# Fitting a nanobody to a uracil-DNA glycosylase-like protein

A surface that mixes polar groups with aromatic rings poses a chemical problem: a binder has to cover the rings while replacing the hydrogen bonds that buried polar groups would otherwise make with water. The site considered here is such a surface, spread over helices, strands and loops of a uracil-DNA glycosylase-like domain-containing protein from Bacteroidota.

Target sequence: MSELEKLKEKCNLISEQIKQIGIKNNSHFVIDGVIDVEKYLNAKYRILWILKEANSENDSWSYLENFKNKEWLYRCGKSILTLKRIIYTTYGILRDCQWHEIPDASNEKSFEPLQEIAIINIKKIPGGSTSNPTIIQSAYYENRELLKLQIETYNPDIIIFGNTMQFFNKSDFYGFENTEKQITEYGNHYYATNEKLYIHTWHPAVRGAGFTDEDYVTDIISIVRCWKK

Starting nanobody: DVQLVESGGGLVQPGGSLRLSCAASGRTSSLASVGWFRQAPGKEREFIGAIDLFDDKPYYALSEKGRFTISRDNSKNTLYLQMNSLRPEDTAVYYCAAVDKRKSGPGELYAYWGQGTLVTVSS

The two are predicted to dock like this:
Amino acid sequence: MSELEKLKEKCNLISEQIKQIGIKNNSHFVIDGVIDVEKYLNAKYRILWILKEANSENDSWSYLENFKNKEWLYRCGKSILTLKRIIYTTYGILRDCQWHEIPDASNEKSFEPLQEIAIINIKKIPGGSTSNPTIIQSAYYENRELLKLQIETYNPDIIIFGNTMQFFNKSDFYGFENTEKQITEYGNHYYATNEKLYIHTWHPAVRGAGFTDEDYVTDIISIVRCWKK
Amino acid sequence: DVQLVESGGGLVQPGGSLRLSCAASGRTSSLASVGWFRQAPGKEREFIGAIDLFDDKPYYALSEKGRFTISRDNSKNTLYLQMNSLRPEDTAVYYCAAVDKRKSGPGELYAYWGQGTLVTVSS
Repeated sequence: MSELEKLKEKCNLISEQIKQIGIKNNSHFVIDGVIDVEKYLNAKYRILWILKEANSENDSWSYLENFKNKEWLYRCGKSILTLKRIIYTTYGILRDCQWHEIPDASNEKSFEPLQEIAIINIKKIPGGSTSNPTIIQSAYYENRELLKLQIETYNPDIIIFGNTMQFFNKSDFYGFENTEKQITEYGNHYYATNEKLYIHTWHPAVRGAGFTDEDYVTDIISIVRCWKK
Repeated sequence: DVQLVESGGGLVQPGGSLRLSCAASGRTSSLASVGWFRQAPGKEREFIGAIDLFDDKPYYALSEKGRFTISRDNSKNTLYLQMNSLRPEDTAVYYCAAVDKRKSGPGELYAYWGQGTLVTVSS
């Protein structure tokens, strides 16, 4: 069985496990993971974003469907700060661009690279707009075996933690024991081997002085460029 | 500006029980949660569990969660760890640690740590 066919099968099994978490909890669920398997395998870098939880109250939905849906992306890509900054950061990394070269989030070209990535939440059941760190920590332990399976299965080159790395046992990351913490002048933390890059940054929806879209995106792109210079 | 002090450690026989206390002082209104960790000699520090100070709900990491219980007193300045059916493998330094409400960026979740209290389980 080809690498593509093996990964598709594993992704389908993971999606079924997420649905069962929702059912077991009498709750909605959010399907996460690799958006498009073929595009992920052929991407310049295999990027995995790890976030806390989806902000949704009343329905189940899927990153796999929404990140392929142009109409949804036109409506939400510029208006949802989390999504907008994922769009810009992902584009800058995968197209090797500086900030000024990245198309506006209303432009279809800006969000085309979203199909080349994986994105997951620690908590598979949707929550409110503000995440309680104790609830997220509990969700990590409940979901740890599934999260480890996702990381192993997707085998990313780059993991971007949107204020989520602190919840993980570092043994969950291949080769992490051989890294040293690096801190950028902007304040991002990163850890690197020749094969893997782990970036710990703020949640993409972070607001305040020093957190413009350009500020948020530029340093992350620079880390990746320095890693493969 | 927040201090955490553990107490109640000591020597206990296998199968015994022990209750640890964590007293918090200083600007404790800035805390979001308080939790327990332990570290055995030569091993990584491991998370035991934490309590959310907003709703007083405890959360646990250990596979043996039925043996350990986290609670907080009515003053909400003291956190307890009740440990039952203790085994030699539970021998470790036990630490109390707290999350600041303002934690938002990269780095470790727990900003404040106590000095630790030694628990020895030995026959």

All structures and outcomes are computed rather than measured, with each effect judged by comparing modelled interfaces. Residues are numbered sequentially along each chain, not by an antibody scheme. Each mutant is compared with the parent sequence, the best design up to that point.

## S104Q

What happens when serine 104, in the binder's CDR3 loop, becomes glutamine?

Prediction: The mutant ranks worse. Ser104 only grazes target Asn163 and Trp202, and the glutamine version cannot be placed reliably. Such faint contacts do not explain the loss.

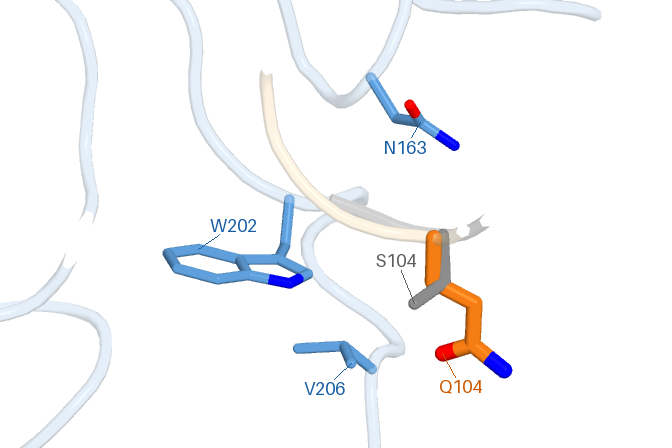
S104Q near target Asn163, Trp202 and Val206, with the old side chain gray, the new one orange and target residues blue. The close-ups each come from a single predicted structure, whose polar contacts are dashed; some don't hold up in repeat predictions, and the text doesn't count them.

## G105K+P106N

How do lysine and asparagine fare in place of CDR3's glycine and proline?

Prediction: The modelled interface deteriorates sharply. In the parent sequence, Gly105 brushes target Asn163 and Trp202, while Pro106 nestles against target His189, His200, Thr201 and Trp202. The mutant has no dependable pose. Lost proline packing or an altered loop shape could be responsible, and the two mutations cannot be separated here.

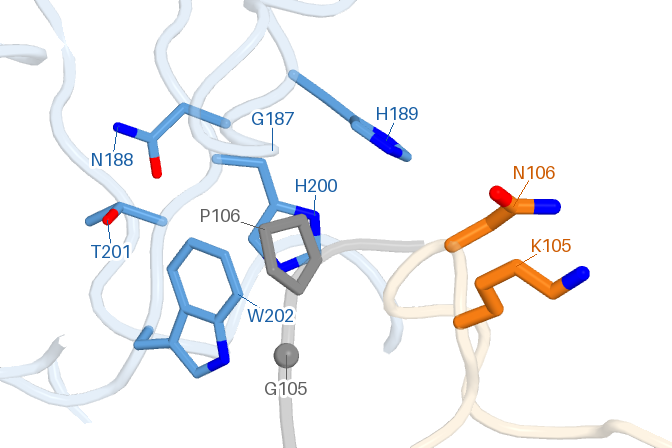
G105K+P106N laid onto the parent's pose, near target His189, His200, Thr201 and Trp202.

## Y110E

What follows from exchanging a CDR3 tyrosine for glutamate?

Prediction: This is expected to reduce affinity. Binder Tyr110 hydrogen-bonds to target Gln137, whereas the placement of Glu110 is uncertain. A shorter, charged side chain may be a poor substitute for the ring and its hydroxyl.

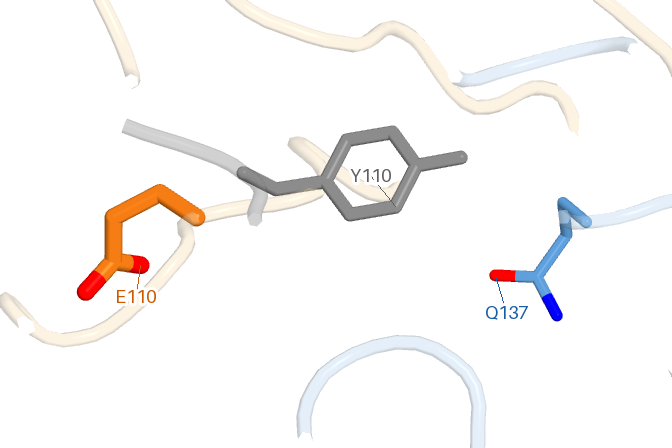
Y110E beside target Gln137.

## Y59S

What if tyrosine 59, in CDR2, becomes serine?

Prediction: The calculation disfavors it. Binder Tyr59 lies against Thr134, Ile135 and Ser138 on a target helix. Serine keeps a hydroxyl but probably cannot cover that surface, although the mutant's model is too uncertain to show its contacts.

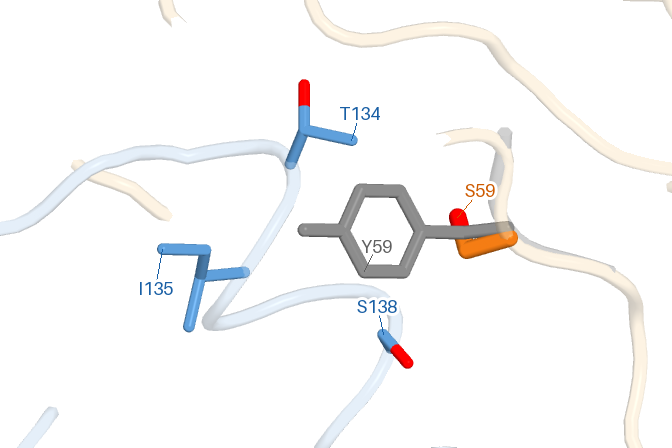
Y59S laid onto the parent's pose, with target Thr134, Ile135 and Ser138.

## A32I+S104R

What do isoleucine in CDR1 and arginine in CDR3 do together?

Prediction: The mutant ranks better and becomes the parent sequence. Binder Ala32 has no consistent partner, but Ile32 reaches target Pro133, a suitable nonpolar match. Where Ser104 only skims the surface, Arg104 hydrogen-bonds through its backbone to target Asn163 and through its side chain to the backbone of target Arg207. Binder Tyr110 meanwhile loses its hydrogen bond to target Gln137. Either mutation, or both, could supply the gain.

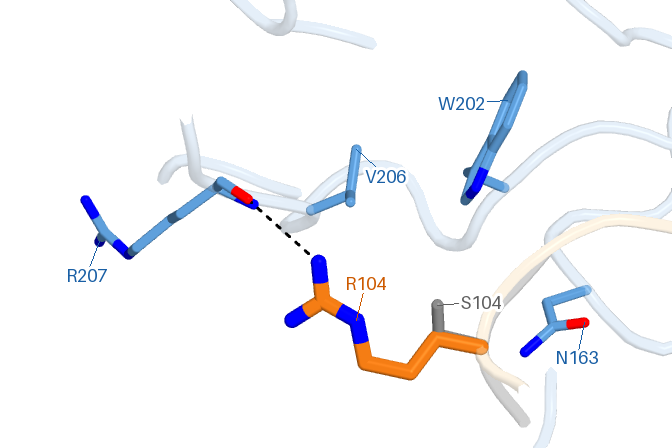
S104R among target Asn163, Trp202, Val206 and Arg207.

## G105T

How does CDR3 respond to threonine at position 105?

Prediction: There is a large predicted loss. Binder Gly105 makes only glancing contact with target Asn163 and Trp202, yet the threonine mutant finds no convincing fit. The loop may need glycine's small size or its unusual backbone angles.

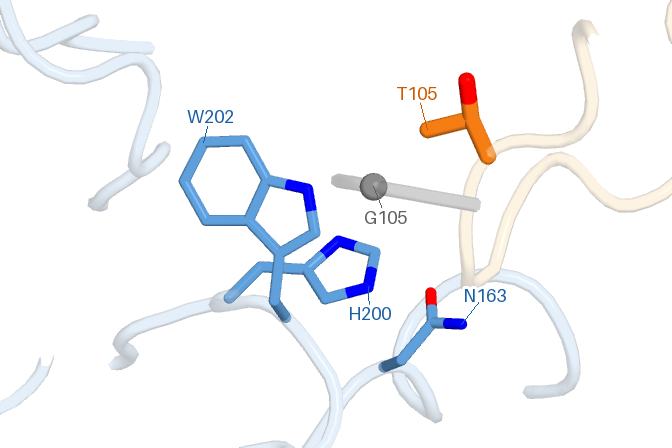
G105T laid onto the parent's pose, near target Asn163, His200 and Trp202.

## S33A+F54I

What comes of pairing alanine in CDR1 with isoleucine in CDR2?

Prediction: The ranking is essentially unchanged, so the parent sequence stays. Binder Ser33 hydrogen-bonds to target Thr134, which Ala33 hardly reaches. Binder Asp52 picks up a hydrogen bond and packing with Thr134, and binder Tyr59 trades contact with target Ile135 for a hydrogen bond to Gln137. Neither Phe54 nor Ile54 engages the target steadily.

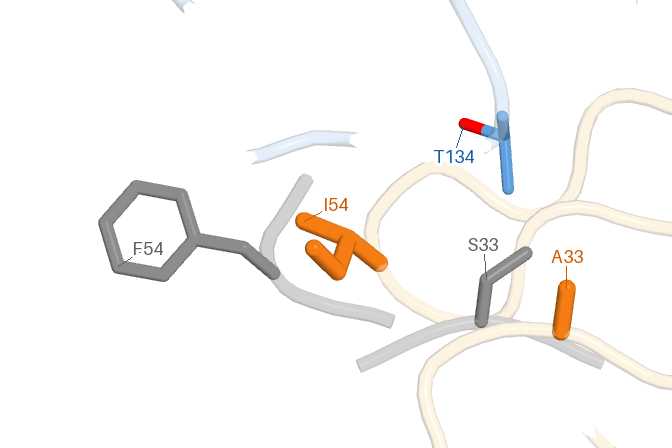
S33A+F54I with target Thr134.

## D55S

What is the effect of turning aspartate 55, in CDR2, into serine?

Prediction: The calculation favors it, and D55S joins the parent sequence. Neither residue makes lasting contact with the target, so contacts do not account for the gain. Removing a negative charge might act indirectly.

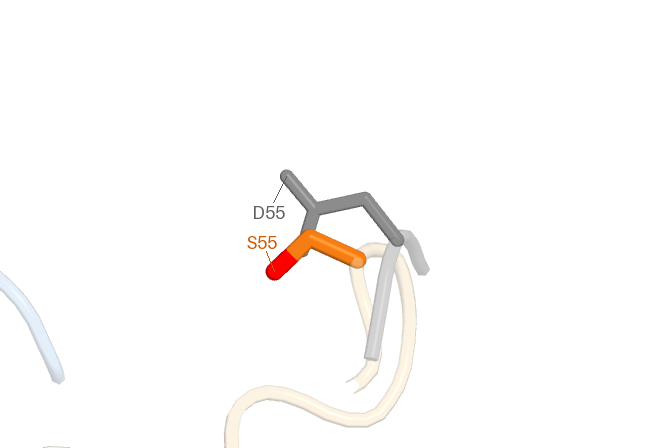
D55S, with no target residue near enough to draw.

## R104K+Y110K

How does the binder fare with lysine at both of these CDR3 positions?

Prediction: It ranks far worse. In the parent sequence, Arg104 hydrogen-bonds to target Asn163 and Arg207, and Tyr110 lightly touches target Gln137. The mutant cannot be positioned with confidence. Lysine offers neither arginine's flat array of hydrogen-bond donors nor tyrosine's ring, but which matters more is unresolved.

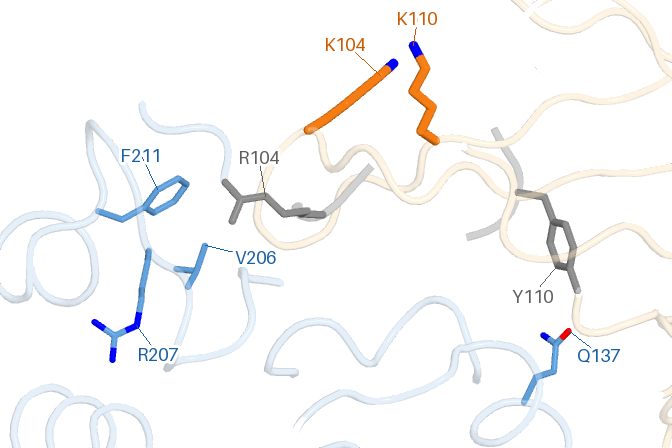
R104K+Y110K laid onto the parent's pose, with target Gln137, Val206, Arg207 and Phe211.

## Y59R

What does arginine do in place of the binder's Tyr59?

Prediction: It is expected to reduce affinity greatly. Arg59 still rests on target Thr134 and Ile135 but gives up Ser138, and binder framework residue Ala61 loses contact with target Tyr141. A flexible, charged chain may seat the binder against this helix less well than a flat ring does.

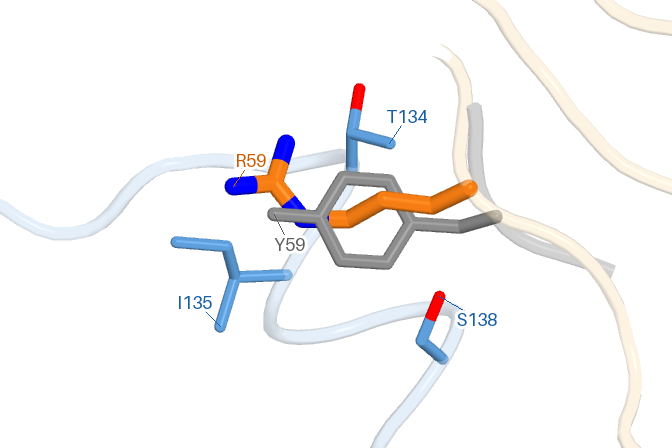
Y59R against target Thr134, Ile135 and Ser138.

## Y59N+R104D

What results from asparagine at 59 combined with aspartate at 104?

Prediction: The modelled interface deteriorates. Binder Asn59 keeps contact with target Thr134 and Ser138 but not Ile135. Binder Asp104 merely grazes target Asn163 and Trp202, without arginine's hydrogen bonds. Both mutations plausibly contribute.

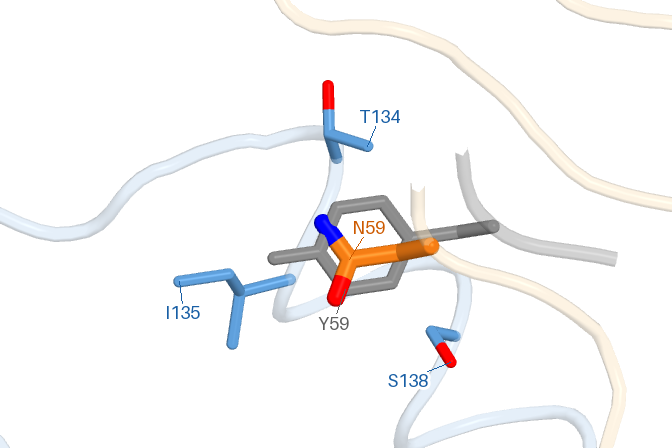
Y59N beside target Thr134, Ile135 and Ser138.

## G105L

What if the binder's Gly105 becomes a nonpolar leucine?

Prediction: The mutant is strongly disfavored by the calculation. Glycine's light contact with target Asn163 and Trp202 gives way to an unreliable pose. Leucine might seem a natural partner for tryptophan, but its result matches threonine's, suggesting a limit set by space or backbone shape.

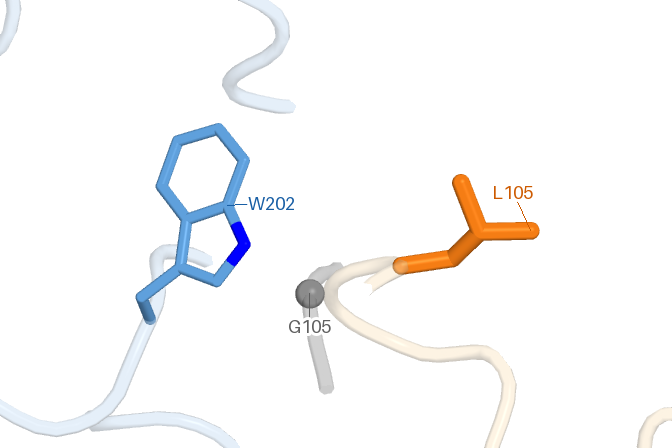
G105L next to target Trp202.

## S33A

What does alanine at position 33 do when Phe54 is left in place?

Prediction: The modelled interface improves, and S33A is carried forward. Binder Ser33's hydrogen bond to target Thr134 again disappears as binder Asp52 forms one to that residue. Binder Tyr59 leaves target Ile135 to lie against Gln137 and hydrogen-bond with it. Removing the hydroxyl may let these neighbors settle more favorably. The neutral S33A+F54I result could reflect a cost of F54I, but that mutant also lacks D55S.

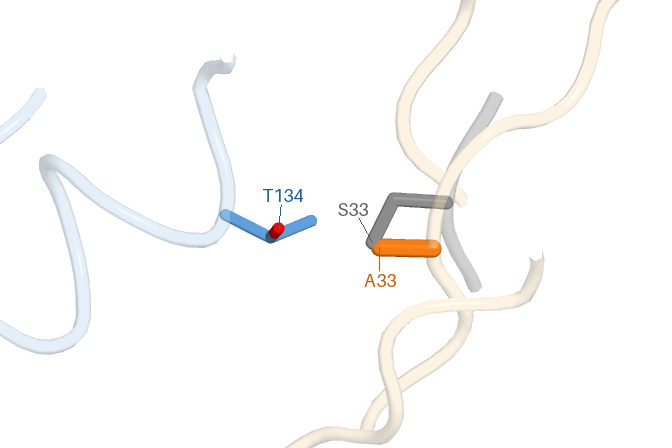
S33A beside target Thr134.

## G107L

How does leucine compare with glycine at CDR3 position 107?

Prediction: The predicted loss is large, and the parent sequence stands. Binder Gly107 sits just within reach of target Gln166, His189 and His200, while the leucine mutant has no trustworthy placement. Added bulk may crowd this spot or displace the neighboring Pro106.

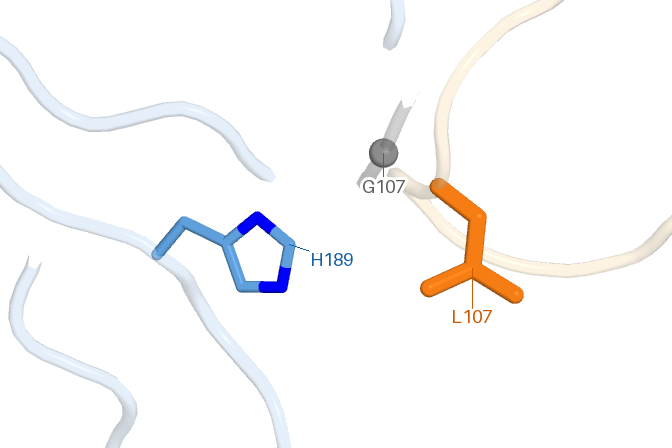
G107L near target His189.

## A32I+S33A+D55S+S104R

The best design overall carries these four mutations. It ranks far better than the start and its interface is modelled with confidence, though whether it really binds is unknown.

Final sequence: DVQLVESGGGLVQPGGSLRLSCAASGRTSSLIAVGWFRQAPGKEREFIGAIDLFSDKPYYALSEKGRFTISRDNSKNTLYLQMNSLRPEDTAVYYCAAVDKRKRGPGELYAYWGQGTLVTVSS

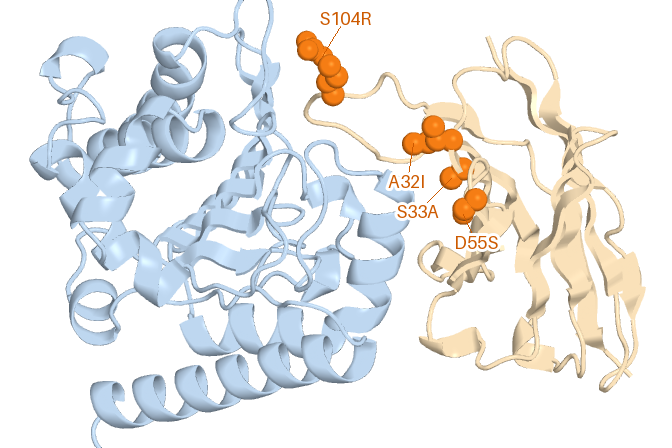
The whole final complex, with the target pale blue, the binder pale orange and side chains that differ from the start as orange spheres.

## What this target wants from a binder

Along the target's helix from Pro133 to Tyr141, the predictions favor nonpolar and aromatic cover supported by hydrogen bonds. Binder Tyr59 covers target Thr134, Gln137 and Ser138, and outranks serine and arginine. Binder Tyr110 also engages Gln137 and outranks glutamate. Alanine is preferred to serine at 33, with binder Asp52 hydrogen-bonding to target Asn132 and Thr134. Binder Ile32, Phe47, Ala61 and Leu109 add packing, although none is tested alone.

Around target His189 and Trp202, the favored CDR3 keeps a compact Gly105, Pro106 and Gly107, preceded by an Arg104 that reaches the target's backbone. Support for that proline and arginine comes from their contacts and from paired mutations. Away from direct contact, serine is favored over aspartate at binder position 55.

The predictions argue against bulkier residues at 105 or 107, glutamine at 104, and exchanging either interface tyrosine for a charged side chain.